# Fitting a nanobody to a DUF3055 protein

The site on this DUF3055 domain-containing protein from Paenibacillaceae posed a problem of mixed chemistry. Charged, polar and nonpolar side chains lay together across strands, loops and a bit of helix, and covering such a surface means paying to displace its water. All structures and binding outcomes here were computed from modelled interfaces, not measured.

Target sequence: MFEHLYDEAEQANVNFIGCISERARYDFSIIYSKHFFGKPLVVCMQTGRSGVVGVEDLDNVDYIQNMFHITDSKIGEDLAALLKLRISGVGMTDQY

Starting nanobody: DVQLVESGGGLVQPGGSLRLSCAASGFTSSIKVMGWFRQAPGKEREFIGAIFLITSFPYYAVSEKGRFTISRDNSKNTLYLQMNSLRPEDTAVYYCAARGSEDGLIDPEDYDYWGQGTLVTVSS

Predicted complex (target, then binder):
Amino acid sequence: MFEHLYDEAEQANVNFIGCISERARYDFSIIYSKHFFGKPLVVCMQTGRSGVVGVEDLDNVDYIQNMFHITDSKIGEDLAALLKLRISGVGMTDQY
Amino acid sequence: DVQLVESGGGLVQPGGSLRLSCAASGFTSSIKVMGWFRQAPGKEREFIGAIFLITSFPYYAVSEKGRFTISRDNSKNTLYLQMNSLRPEDTAVYYCAARGSEDGLIDPEDYDYWGQGTLVTVSS
Repeated sequence: MFEHLYDEAEQANVNFIGCISERARYDFSIIYSKHFFGKPLVVCMQTGRSGVVGVEDLDNVDYIQNMFHITDSKIGEDLAALLKLRISGVGMTDQY
Repeated sequence: DVQLVESGGGLVQPGGSLRLSCAASGFTSSIKVMGWFRQAPGKEREFIGAIFLITSFPYYAVSEKGRFTISRDNSKNTLYLQMNSLRPEDTAVYYCAARGSEDGLIDPEDYDYWGQGTLVTVSS
């Protein structure tokens, strides 16, 4: 039997981004919540794989590839760059 | 091994609808993605869309304008393509394909298994 340690609700911004190239298609949800302490949760909608990702994490393409099981390094580089532009454009956390 | 068998092709008039089926059999536990391609006469195979089996999340080619819907029946290892508002330019052989990798690849060369194809003819 489980008991609550907390039980909270919030309204959060969720961005959806569809990414396509000549070789691949990916769809992500980017969820901004107080529970992630200034970094959004990024969810691959195809696989359900997810991770809390800050802008600095996107400089490490291997990290992104491992998180989302992306085997092609070119695809990994392109996705990391695209996500970095999207996440950088959010600005300061106090704006959300 | 994995076998894919398409069915449901045929002759249909413009504006009509058709539902294609793809039955998967054999060693299907290795499959992560199933998809639909088509090949019109004199053209290369064209990606229509695919579905990730673990999430059942469908995704479609950019050129797809919402006339086609991909779905599956988990209990029967069957993939469907619902085609509505059919036009003569939709005339093609439609192929079911599958692959074992989880990435979002859309190129025909990245699919491991293929069906024989089913012909769809849209004509007045």

Numbering ran sequentially along each chain, not by an antibody scheme. Each mutant was built on the baseline, the best design so far.

## 1. D103F+D110W

When D103F+D110W was applied to the binder, predicted binding went down. Two CDR3 acids became large aromatics, but neither design had a reliable pose, so contacts could not explain the loss. The start remained the baseline.

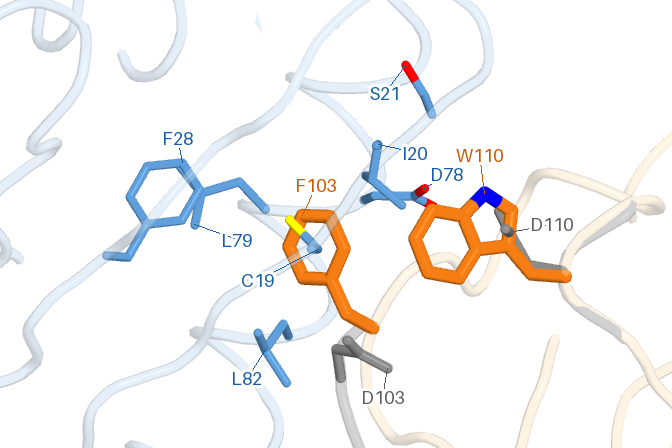
D103F+D110W near target Ile20, Phe28 and Leu79, with the old binder laid onto the new pose, old side chains gray, new ones orange and target residues blue. Throughout, dashed lines are the polar contacts of just the one model drawn; the text follows the consensus of the predictions, so the two can differ.

## 2. E102D+D103R+G104F+D110K

According to the prediction, E102D+D103R+G104F+D110K made the binder worse at holding the target. CDR3 became bulkier and more positive, yet its placement stayed too uncertain to interpret. The swaps were dropped.

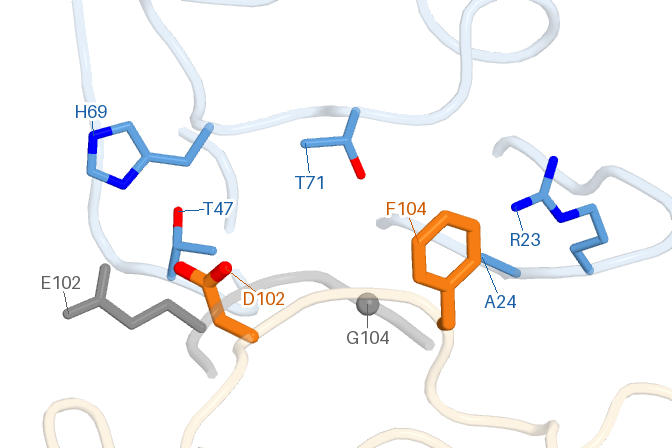
G104F and E102D near target Arg23, Thr47 and His69, with the old binder laid onto the new pose.

## 3. F57L

My read on F57L from the model: probably a loss in affinity. Leucine kept this CDR2 position nonpolar but removed its ring. Without a trustworthy pose the cause stayed open, and Phe57 was retained.

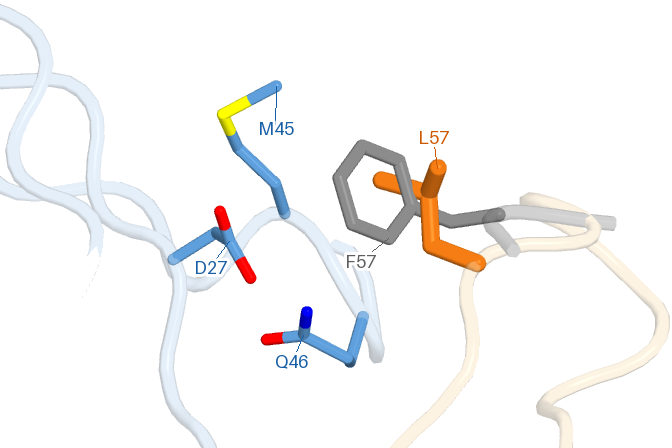
F57L beside target Asp27, Met45 and Gln46.

## 4. F52Q+I106Q

For F52Q+I106Q, computed binding persisted about unchanged relative to the baseline. Amides replaced hydrophobic side chains in CDR2 and CDR3, and the binder still found no definite orientation. Neither swap was kept.

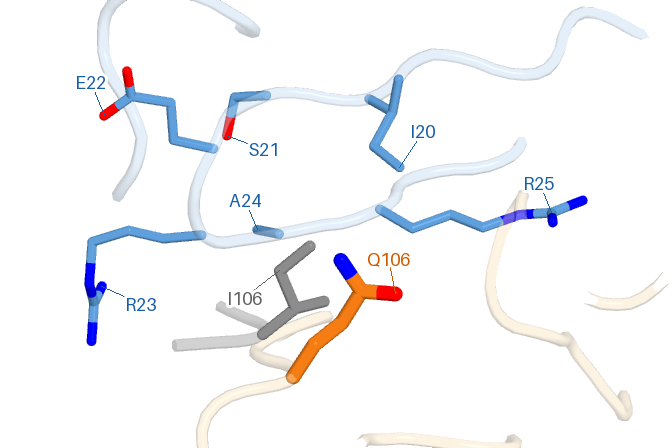
I106Q beside target Ile20 through Arg25.

## 5. L105Y

In the L105Y mutant, the binder's predicted hold on the target was far stronger. A well-defined pose appeared, with CDR3 Tyr105 resting against target Arg23 and the helix residue Ile75 while hydrogen-bonding to target Thr71. Tyrosine plausibly suited this mixed patch by offering both a broad ring and a hydroxyl, which leucine lacks. This became the baseline.

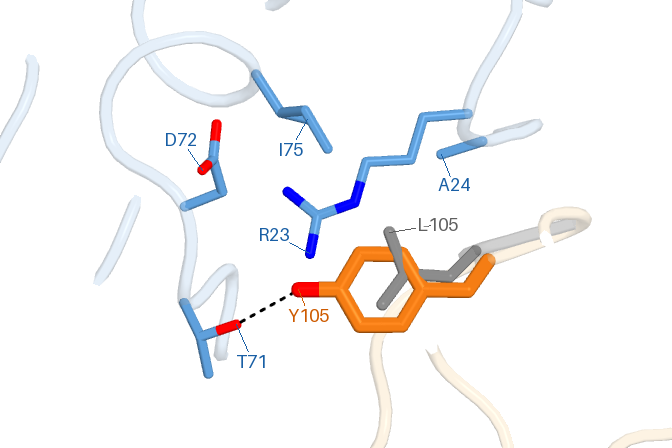
L105Y among target Arg23, Thr71, Asp72 and Ile75.

## 6. F52M+Y59R+G104P+I106T

With F52M+Y59R+G104P+I106T applied, modelled binding went down sharply, and the pose became uncertain. In the baseline, CDR2 Phe52 had covered target Gln46 and Thr47, and Tyr59 had leaned on target Arg25. CDR3 Gly104 and Ile106 had paired backbone to backbone with target Arg25 and Arg23, respectively.

Proline, lacking a backbone NH, may have broken that pairing, and the new arginine may have repelled target Arg25. All four swaps were discarded.

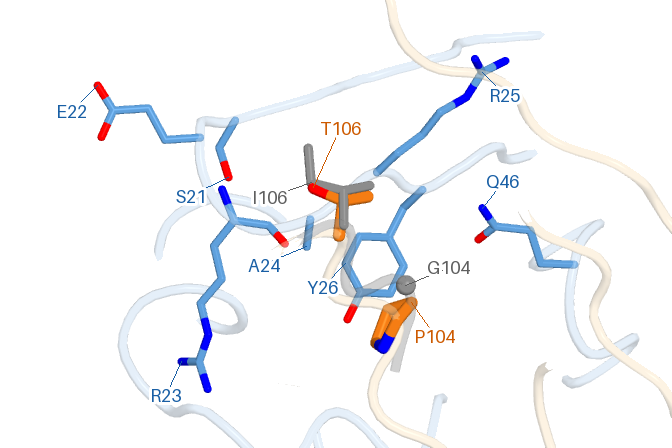
I106T and G104P laid onto the earlier pose, near target Arg23, Arg25 and Tyr26.

## 7. F52N+F57Y+R99K+G104N

The prediction was that F52N+F57Y+R99K+G104N made the binder better at holding the target. Binder Asn52 gave up contact with target Thr47 but hydrogen-bonded to the target's Gln46 backbone. Binder Tyr57 preserved the ring's packing and added a hydrogen bond to target Asp27. Binder Asn104 kept the backbone pairing and added hydrogen bonds to target Arg25 and Gln46, while Lys99 in CDR3 made no lasting contact.

Elsewhere, binder Tyr105 gained bonds to the backbone of target Thr71 and Asp72, though binder Ile54, Glu102 and Asp103 lost contacts. Better-matched polar groups probably contributed, and the swaps entered the baseline together.

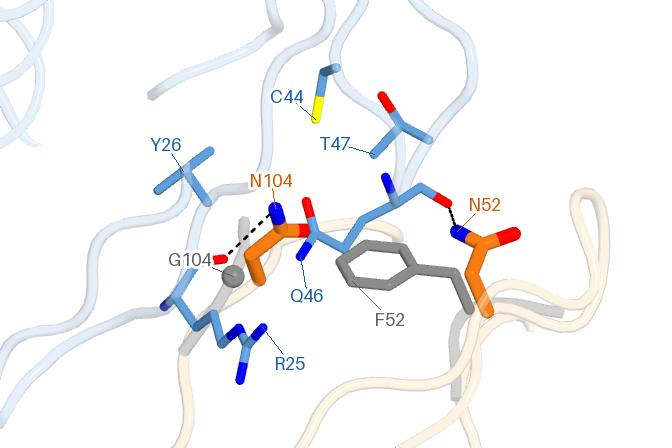
G104N and F52N near target Arg25, Tyr26 and Gln46.

## 8. N52L+Y57W+Y59H+D110S

For N52L+Y57W+Y59H+D110S, predicted binding deteriorated greatly against the baseline, and no dependable pose remained. The swaps removed the binder groups that had bonded to target Gln46 and Asp27, along with the charge that bridged binder Asp110 to target Arg23. Any of these could have mattered; none was carried forward.

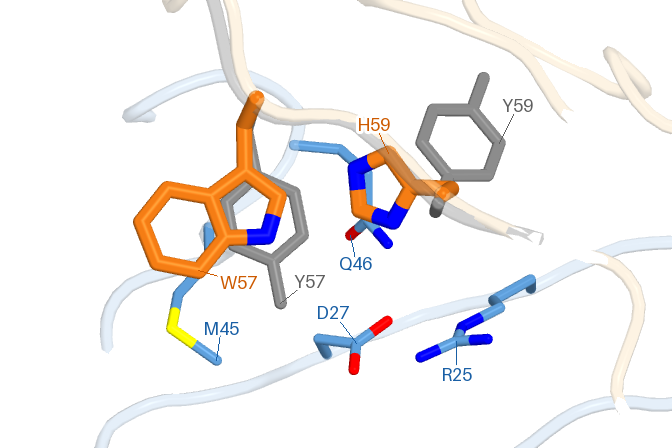
Y57W and Y59H laid onto the earlier pose, near target Arg25, Asp27 and Gln46.

## 9. N104G

In the N104G mutant, the binder's modelled hold was weaker. Glycine still paired with the backbone of target Arg25 but lost the side-chain contacts with target Arg25, Tyr26 and Gln46. Binder Asn52 and Thr55 also lost contacts with that glutamine. This lone reversal isolated a benefit of Asn104, which perhaps helped seat CDR2 as well. Asparagine stayed.

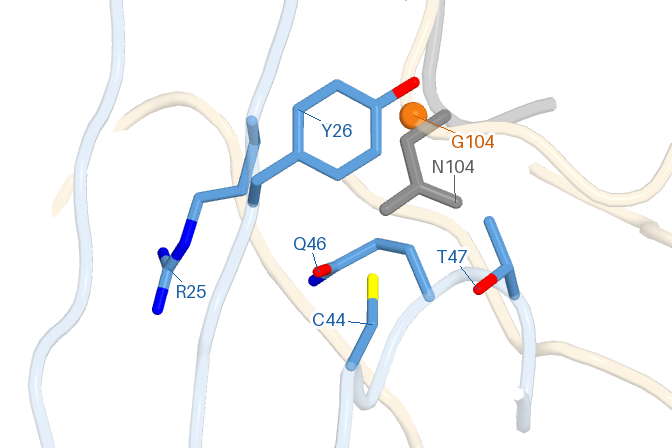
N104G near target Arg25, Tyr26 and Gln46.

## 10. N52F+I54G+N104G+E109D

When N52F+I54G+N104G+E109D was applied, expected binding fell steeply. Binder Phe52 touched target Gln46 and Thr47 without asparagine's hydrogen bond, binder Gly104 again lacked side-chain contacts, and binder Asp107 lost its salt bridge to target Arg23. Binder positions 54 and 109 had no stable contacts before or after. The drop exceeded that of N104G alone, implicating the other swaps collectively. The baseline stood.

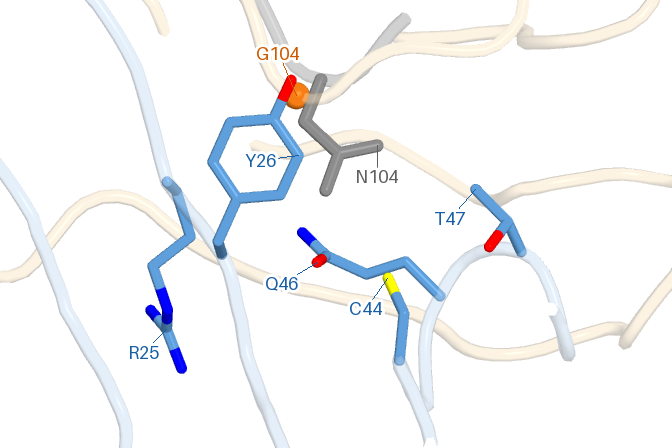
N104G beside target Arg25, Gln46 and Thr47.

## 11. Y57M+Y59A

My read on Y57M+Y59A: probably a large loss in predicted affinity. The two CDR2 tyrosines had together covered target Arg25, Asp27, Met45 and Gln46, and without them the pose was unresolved. Flexible methionine and small alanine presumably could not replace the flat rings or the bond to target Asp27. Both tyrosines stayed.

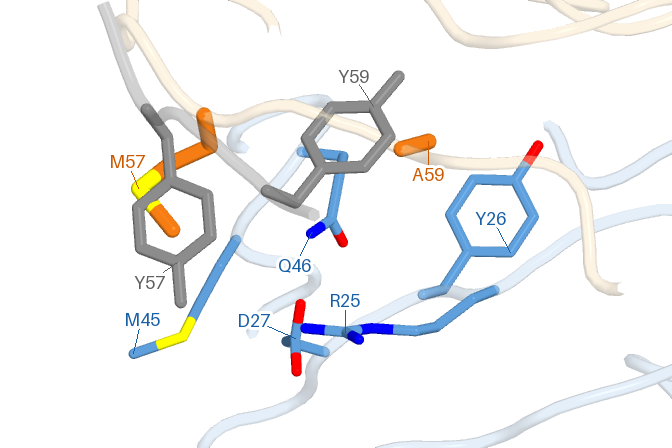
Y57M+Y59A near target Arg25, Asp27, Met45 and Gln46.

## 12. T55S+Y57F+Y59S+N104S

Under T55S+Y57F+Y59S+N104S, computed binding deteriorated severely, leaving no clear pose. Each swap trimmed a binder side chain that had touched target Gln46, so the cluster around that residue may have come apart. The mutant was set aside.

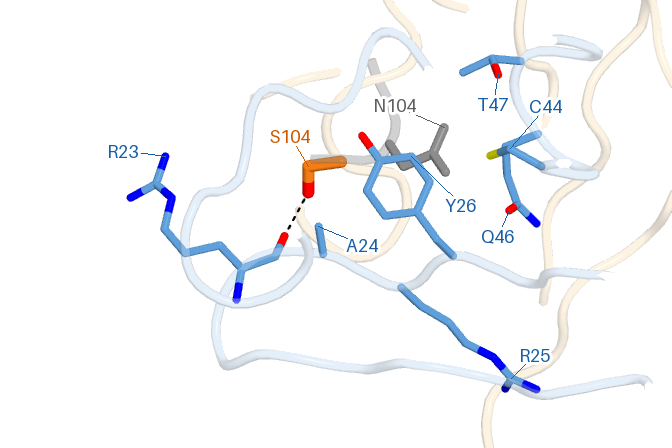
N104S near target Arg25, Tyr26 and Gln46.

## 13. I106V+D107Y

In the I106V+D107Y mutant, the predicted grip was weaker. Binder Val106 kept the backbone bond to target Arg23 but no longer reached target Glu22 or Ala24. Binder Tyr107 lay against that arginine in place of a salt bridge. A new bond from binder Glu102 to target His69 apparently did not compensate, and the baseline held.

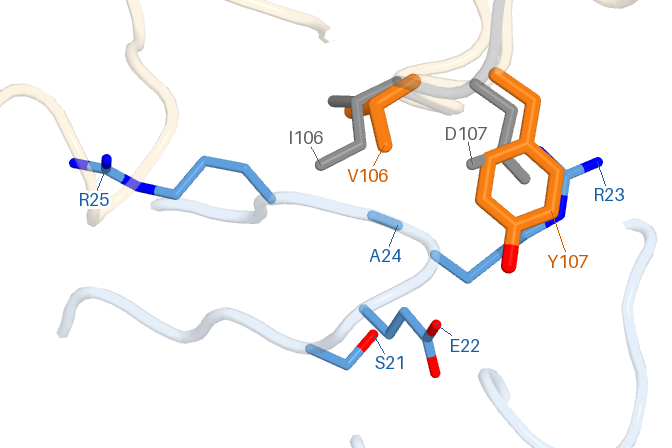
I106V+D107Y beside target Glu22, Arg23 and Ala24.

## 14. N52H+G100N+E102D+Y105N

With N52H+G100N+E102D+Y105N applied, modelled binding stayed roughly flat. Binder His52 lost the hydrogen bond to target Gln46, Asn105 only grazed the tyrosine's patch, and Asp110 lost its bridge to target Arg23. Binder Asp102 kept a salt bridge to target Arg49 and bonded to target His69, while binder Asn100 made no persistent contact. The contacts did not explain why so much loss was tolerated. The baseline was unchanged.

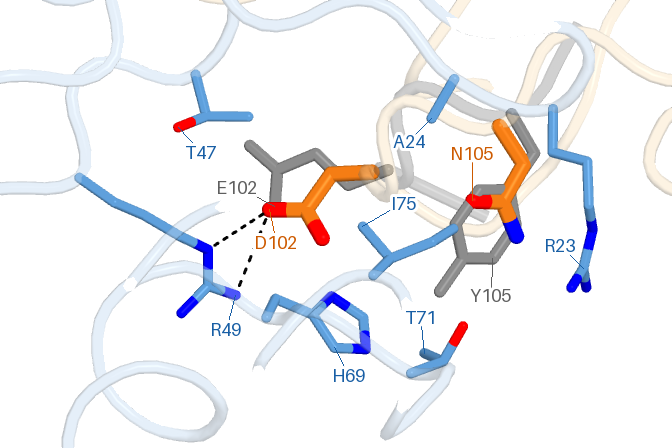
Y105N and E102D near target Arg23, Arg49, His69 and Thr71.

## 15. T55I+Y57R+N104L+I106P

According to the prediction, T55I+Y57R+N104L+I106P made the binder much worse at holding the target. Its placement became unreliable. Nonpolar side chains replaced two hydrogen-bonding partners of target Gln46, arginine replaced a ring, and proline may have disrupted the pairing with target Arg23. Nothing was kept.

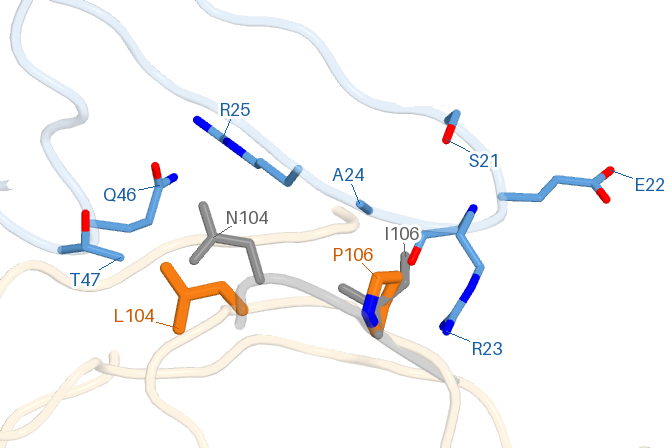
N104L and I106P laid onto the earlier pose, near target Arg23, Arg25 and Gln46.

## 16. E102D+D107T

My read on E102D+D107T from the model: probably a gain in affinity. The shorter binder Asp102 still touched target Thr47 and bridged to target Arg49, and its backbone now bonded to that arginine too. Binder Thr107 traded a salt bridge for packing against target Arg23, and binder Ile106 reached target Ile20. CDR3 may have settled more snugly, though neither swap was tested alone. Both joined the baseline.

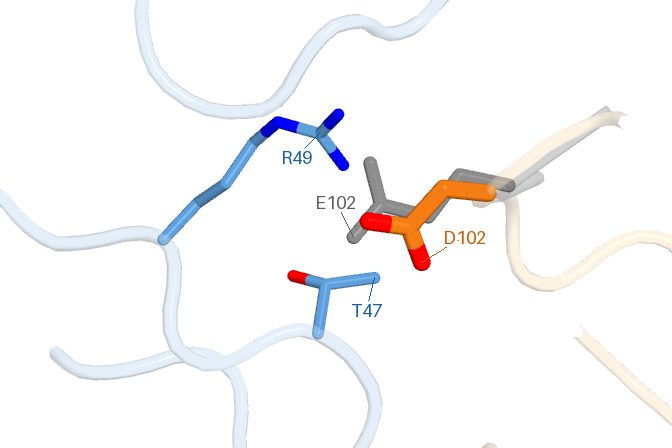
E102D beside target Thr47 and Arg49.

## What this target wanted

The best design was mutant 16, carrying F52N+F57Y+R99K+E102D+G104N+L105Y+D107T. It had a confidently modelled interface and was predicted to bind far better than the start.

Final nanobody: DVQLVESGGGLVQPGGSLRLSCAASGFTSSIKVMGWFRQAPGKEREFIGAINLITSYPYYAVSEKGRFTISRDNSKNTLYLQMNSLRPEDTAVYYCAAKGSDDNYITPEDYDYWGQGTLVTVSS

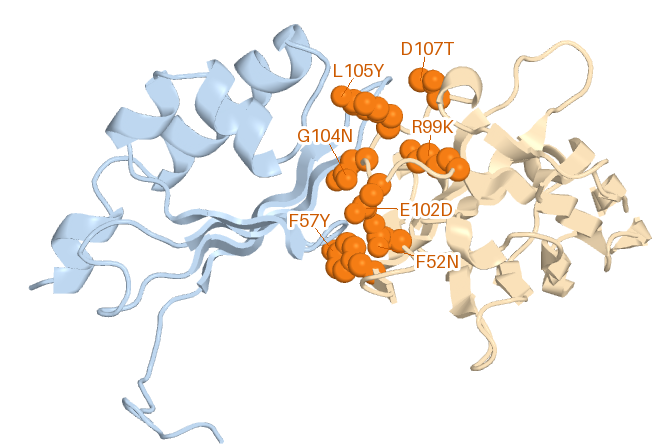
The final complex, with the target pale blue, the binder pale orange and side chains that differ from the start as orange spheres.

The predictions favored a CDR3 whose backbone paired with target Arg23 and Arg25. Single swaps supported binder Asn104 over glycine and Tyr105 over leucine, although Asn105 was tolerated in one combination. Grouped swaps suggested isoleucine at binder position 106 and a short acid at 102, facing target Arg49. Binder Asp110 bridged to target Arg23, while position 107 could do without a charge.

In CDR2, the predictions favored small hydrogen-bonding residues, Asn52 and Thr55, at target Gln46, with Tyr57 against target Asp27 and Met45 and Tyr59 against target Arg25. Framework Tyr60 and Val62 added contacts with target Arg25 and Ile20 but were never varied.

The predictions disfavored mutants that put proline at binder position 104 or 106, replaced binder Tyr59, or stripped several polar partners from target Gln46, though each of these warnings came from combined swaps.